# Replacements in a minibinder against a DUF7674 protein

The target was a DUF7674 domain-containing protein from Gammaproteobacteria.

Target sequence: MISGKEALNEILTLFPQLSEEVEEDEGLLHLQIGTFSHLAQSFIDSGNSGEFSKVCSLFVKLFPSADSDLENALNVSFLEHLDFIDGKCNKSWAYEAMPREMRKAWDEMEEYNAKIHGPR

Starting binder sequence: SRMSLKEKLLSKARENVANPEEMTEEDVFIFKQLFNKFAREKGLKELEKEFEEFLKDGKDPFEGVYEFSKYLLKKLEN

Every structure and every effect on binding described here came from computation, and none was measured.

## Round 1: E25K and E26D

On the binder's second helix, Glu25 grazed target Asn72, Val76 and Tyr112, while Glu26 lay against Val76 and hydrogen-bonded to Ser77 and His81. The replacements underperformed in silico and were dropped. No reliable pose emerged, though the shorter aspartate may have fallen short of its hydrogen-bond partners.

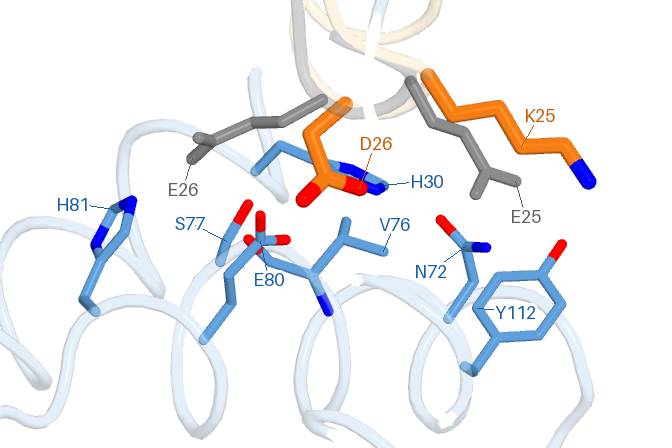
E25K and E26D overlaid on the earlier pose, with old side chains gray, new ones orange, and target residues, including Val76, Ser77 and His81, blue. The close-ups each come from a single predicted structure, whose polar contacts are dashed; a bond that most other predictions lack is treated as absent in the text.

## Round 2: R2E and E21F

Binder loop residues Arg2 and Glu21 made no lasting contact with the target. Replacing them was predicted to be harmless but brought no gain, so the starting design stayed. Neither new side chain engaged the target, although binder Glu25 picked up a hydrogen bond to target Asn72.

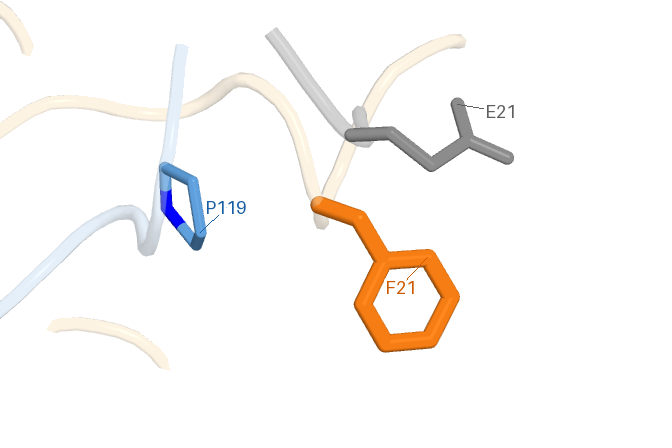
E21F, shown with target Pro119.

## Round 3: P20E and E63G

Binder Pro20, in a loop, brushed target Arg120, and Glu63, on the fourth helix, had no regular partner. This pair was predicted to be harmful and was set aside. The variant could not be placed reliably. Losing a proline and putting glycine in a helix both add flexibility, which may have loosened the fold.

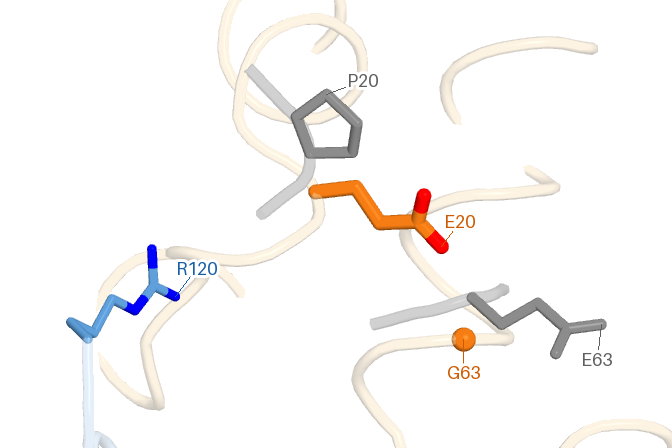
P20E and E63G, shown with target Arg120.

## Round 4: F29G and Q33D

On the binder's second helix, Phe29 rested against target His30 and Asn72. Binder Gln33 touched target Leu28 and hydrogen-bonded to the His30 side chain and the backbone of Leu29 and His30. The variant outperformed the start by a wide margin in silico and became the running best.

Asp33 kept those hydrogen bonds and also pressed against His30, which Gly29 only skimmed. The binder shifted, settling its Glu25 onto target Val76 and losing the salt bridge from its Lys8 to target Asp25. A short carboxylate suits backbone NH groups, and removing the phenyl ring may have let it approach, but the two replacements' contributions could not be separated.

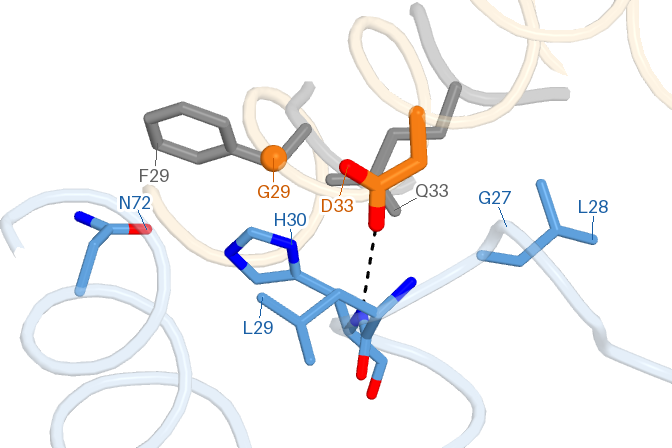
F29G and Q33D, with target Leu28, Leu29, His30 and Asn72.

## Round 5: E25R and F38Y

Binder Glu25 now lay against target Val76 and Tyr112, hydrogen-bonding to the latter; Phe38, farther along the same helix, had no consistent contact. The variant underperformed the running best in silico. Arg25 kept the packing without the hydrogen bond, and Tyr38 remained unengaged. Either the lost bond or an effect of tyrosine within the binder could have been responsible.

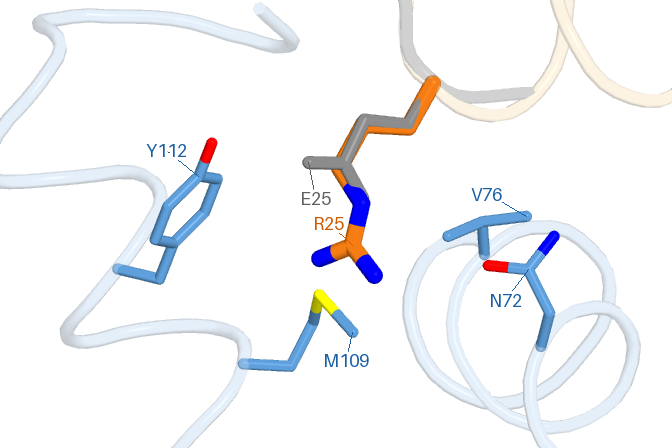
E25R, with target Val76 and Tyr112.

## Round 6: I30L and D33L

Binder Ile30 sat against target Leu31, and binder Asp33 hydrogen-bonded to target Leu29 and His30. The two leucines were predicted to be very harmful. No dependable pose remained, plausibly because a leucine side chain at 33 cannot accept hydrogen bonds, though altered branching at 30 may have contributed.

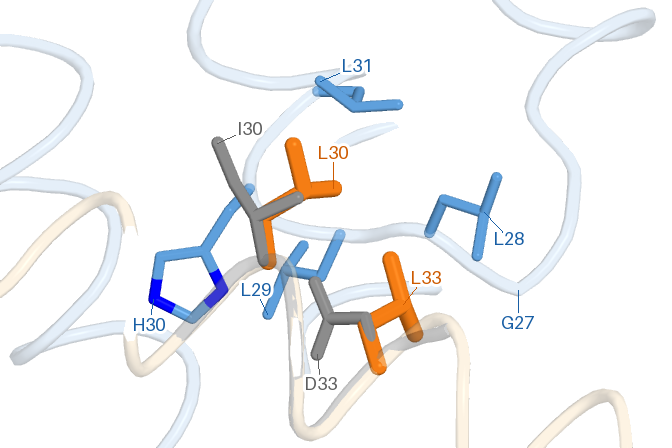
I30L and D33L overlaid on the earlier pose, with target Gly27 through Leu31.

## Round 7: E26H and L34A

Binder Glu26 contacted target Val76 and hydrogen-bonded to Ser77 and His81, while binder Leu34, two turns along, leaned on target Leu28. The replacements were predicted to be helpful, and both entered the running best.

His26 kept the bond to Ser77 and nestled against both Ser77 and His81. Ala34 scarcely reached Leu28, and binder Lys8 regained its salt bridge to target Asp25. An imidazole offers a flat surface as well as hydrogen bonding, which may suit this patch; trimming residue 34 may also have helped the helix settle.

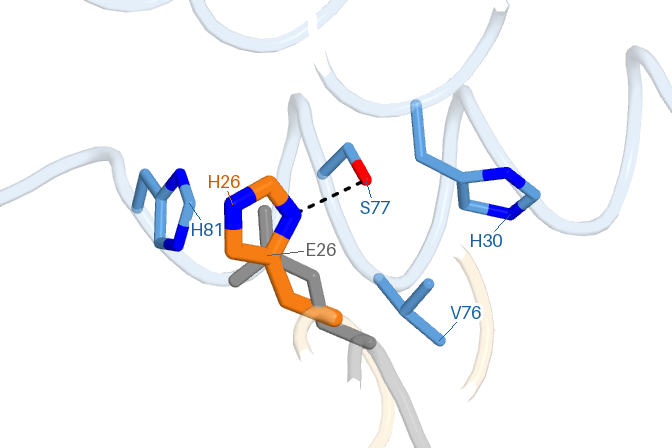
E26H, with target His30, Val76, Ser77 and His81.

## Round 8: E25R and E50L

Binder Glu25 still touched target Val76 and hydrogen-bonded to Tyr112, whereas Glu50, on the third helix, had no stable target partner. The variant ran level with the running best in silico and was not kept. Arg25 traded the Tyr112 bond for a salt bridge to target Glu80 and a hydrogen bond to Asn113, apparently an even exchange. Leu50 added no contact.

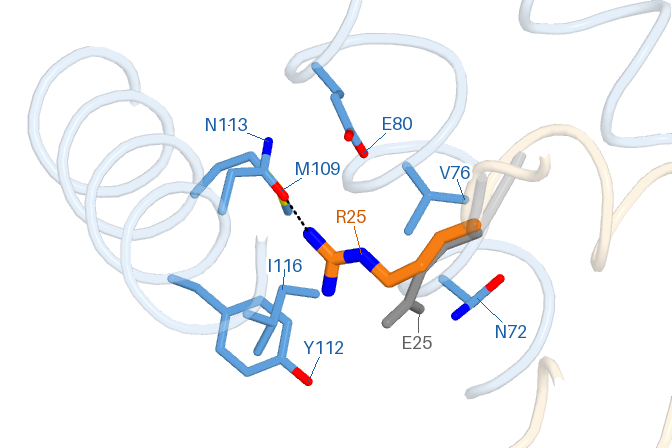
E25R, with target Glu80, Tyr112 and Asn113.

## Round 9: D33A and K37D

Both binder residues hydrogen-bonded to the target's backbone, Asp33 at Leu29 and His30, and Lys37, a turn farther along, at target Glu26. In silico, the variant underperformed badly. Its placement was uncertain, but alanine lacks a side-chain acceptor, and aspartate cannot donate to a carbonyl as lysine does, so both attachments probably failed.

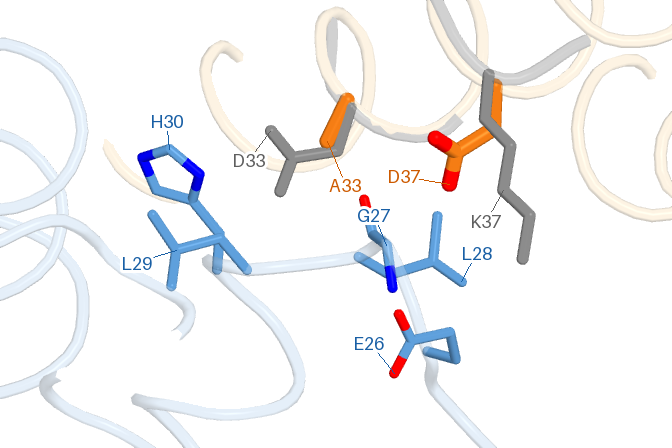
D33A and K37D overlaid on the earlier pose, with target Glu26 through His30.

## Round 10: E25R and D57E

The replacement of binder Glu25, beside target Val76 and Tyr112, came this time with one at Asp57, a third-helix residue without lasting target contact. The pair was predicted to be harmless, and the running best stood. Arg25 again reached target Glu80 and Asn113, seemingly offsetting the lost Tyr112 bond, while Glu57 stayed uninvolved.

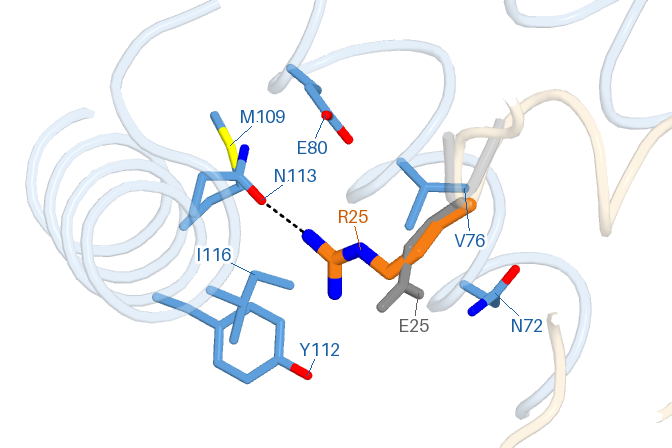
E25R, with target Val76, Glu80, Tyr112 and Asn113.

## Round 11: D33N and A34I

Binder Asp33 bonded to the target's backbone and His30 side chain, while Ala34 just brushed target Leu28. These replacements were predicted to be strongly harmful.

Asn33 retained the backbone bonds but lost the His30 side-chain bond and the packing against Leu29. Ile34 reached target Leu31, binder His26 added hydrogen bonds to target Glu80 and His81, and binder Phe62 met target Ile116. Those gains did not compensate, suggesting that the carboxylate mattered more or that bulk at 34 was costly.

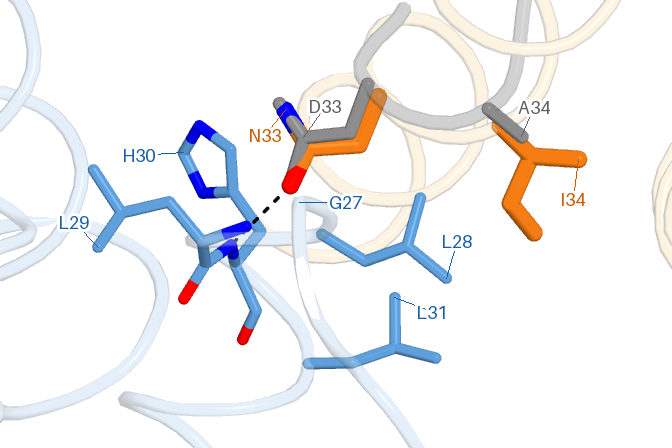
D33N and A34I, with target Gly27 through Leu31.

## Round 12: E25G and I30M

Binder Glu25 lay on target Val76 and Tyr112, and binder Ile30 on target Leu31. The result underperformed in silico. Gly25 gave up Tyr112 and only grazed Val76 and Glu80, while Met30 kept Leu31. Binder His26 gained contact with target His30, but the binder's Lys8 salt bridge disappeared. Lost packing and glycine's weak helix propensity were plausible causes.

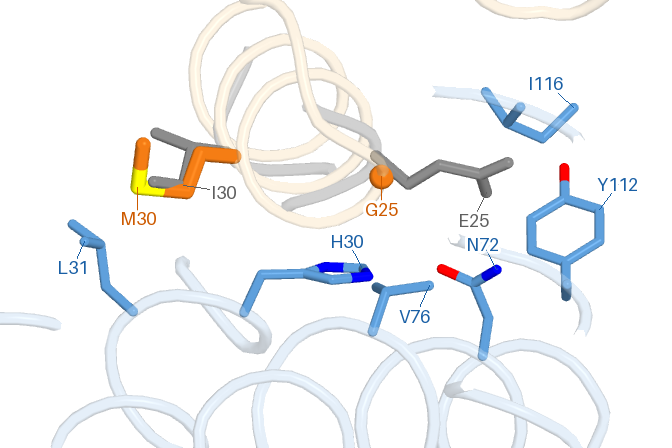
E25G and I30M, with target Leu31, Val76 and Tyr112.

## Round 13: I30V and A34E

Binder Ile30 met target Leu31, and binder Ala34 sat at the fringe of target Leu28. The variant fell far behind the running best in silico and yielded no trustworthy pose. Valine may have reached Leu31 poorly, and glutamate would have brought a charge near the target's leucines.

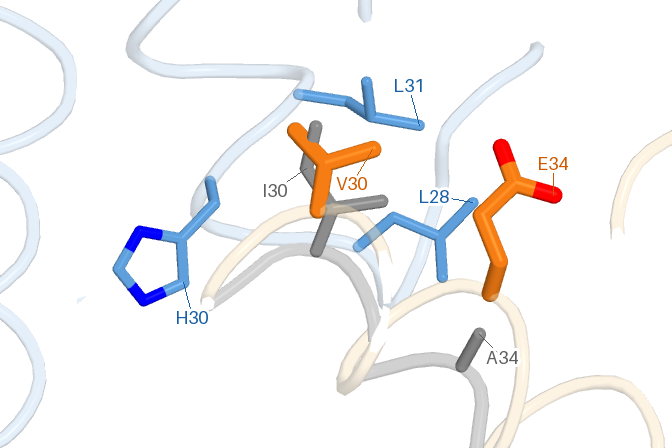
I30V and A34E, with target Leu28, His30 and Leu31.

## Round 14: L5Y and E25R

Leu5, on the binder's first helix, lightly touched target Leu28, and binder Glu25 held target Val76 and Tyr112. The combination was predicted to be very harmful. Tyr5 found no steady partner, and Arg25 bridged to target Glu80 without the Asn113 bond. Since E25R had twice been tolerated in this background, suspicion fell on Tyr5, although the contacts did not explain so large a drop.

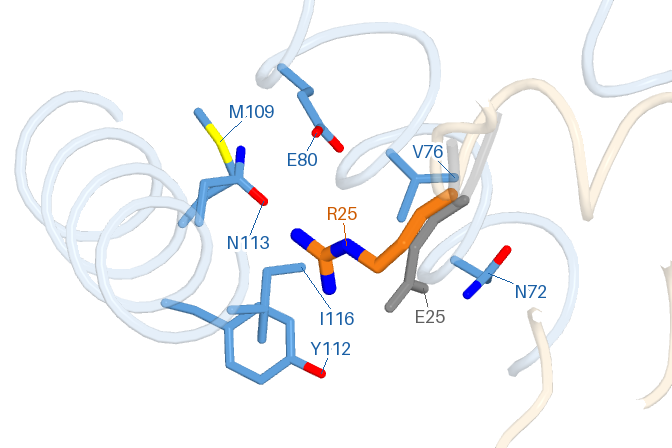
E25R, with target Val76, Glu80 and Tyr112.

## Round 15: E25R and H26F

Binder Glu25 hydrogen-bonded to target Tyr112, and its neighbor His26 bonded to target Ser77 while resting on His81. The variant underperformed severely in silico. Phe26 contacted target His30, Ser77 and His81 but made no hydrogen bond. Arg25 paired with target Glu80, and binder Lys8 lost its salt bridge. A ring without a polar atom was probably a poor match for Ser77.

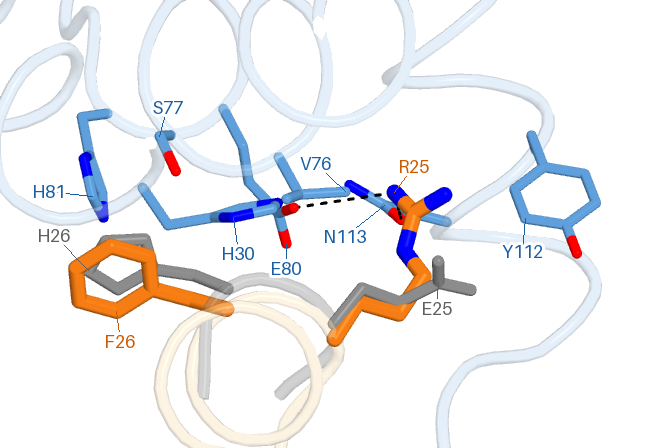
E25R and H26F, with target Ser77, Glu80, His81 and Tyr112.

## Round 16: E25Q and D33N

Two binder carboxylates became amides: Glu25, bonded to target Tyr112, and Asp33, bonded to target Leu29 and His30. The change was predicted to be highly harmful. Gln25 lost its hydrogen bond, and Asn33 again lost the His30 side-chain bond and Leu29 packing, while binder Phe62 gained target Ile116. The resemblance to round 11 pointed to a need for charge at 33, without isolating it.

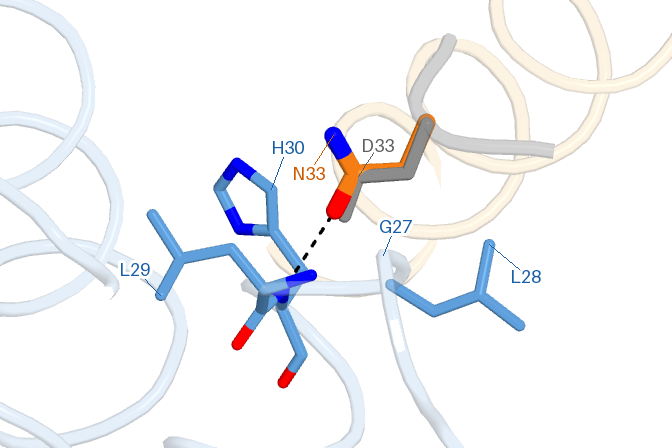
D33N, with target Gly27 through His30.

## Round 17: D33Q and G58A

Binder Asp33, seated against target Leu28, Leu29 and His30, reverted to glutamine, and binder Gly58, a loop residue with no regular contact, became alanine. The pair greatly underperformed in silico, leaving no reliable pose. Glutamine had fitted the starting design but may have been too long once the binder had shifted. Alanine might also have strained the loop.

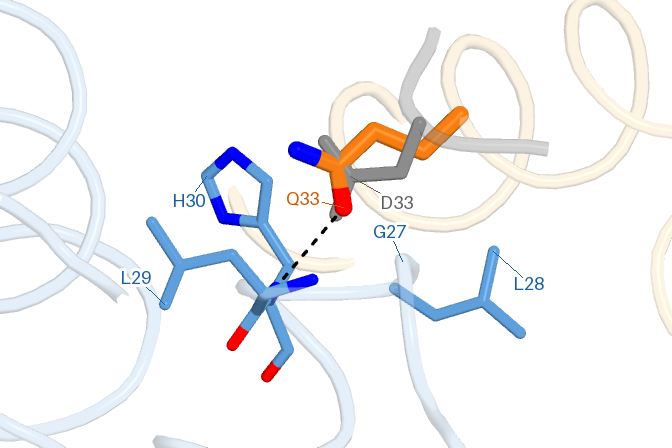
D33Q, with target Gly27 through His30.

## The design with E26H, F29G, Q33D and L34A

The round 7 design was the best overall. It far outperformed the start in silico, and its interface was predicted with confidence.

Final binder sequence: SRMSLKEKLLSKARENVANPEEMTEHDVGIFKDAFNKFAREKGLKELEKEFEEFLKDGKDPFEGVYEFSKYLLKKLEN

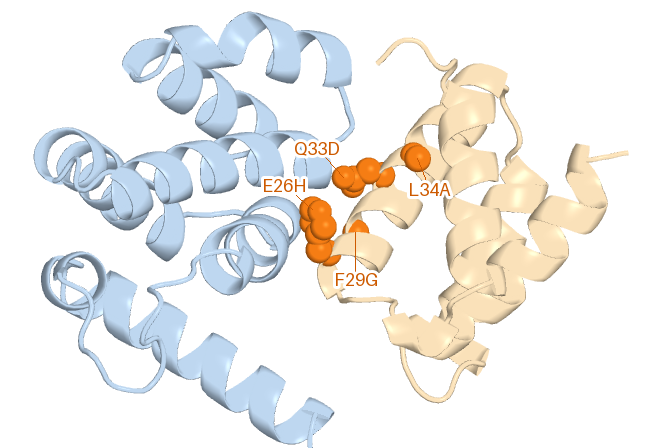
The final complex, with the target pale blue, the binder pale orange, and side chains that differ from the start as orange spheres.

The predictions favored an interface carried by the binder's second helix. Above all, they favored aspartate at 33, facing the backbone of target Leu29 and His30 and the His30 side chain. Every variant that replaced it, whether with leucine, alanine, asparagine or glutamine, fared far worse, although each carried a second replacement. At binder position 26 they favored histidine, a ring able to lie against target His81 while hydrogen-bonding to Ser77.

Around these, the preferred binder kept Ile30 against target Leu31, Lys37 on the backbone of target Glu26, and Lys8 paired with target Asp25, with small residues at 29 and 34. Binder position 25 suited a long side chain over target Val76 and Tyr112, with arginine at best matching glutamate.

The predictions argued against neutralizing binder position 33 and, more tentatively, against phenylalanine or aspartate at 26, glycine at 25, tyrosine at 5, and bulk or charge at 34. Replacements away from the interface brought no evident gain.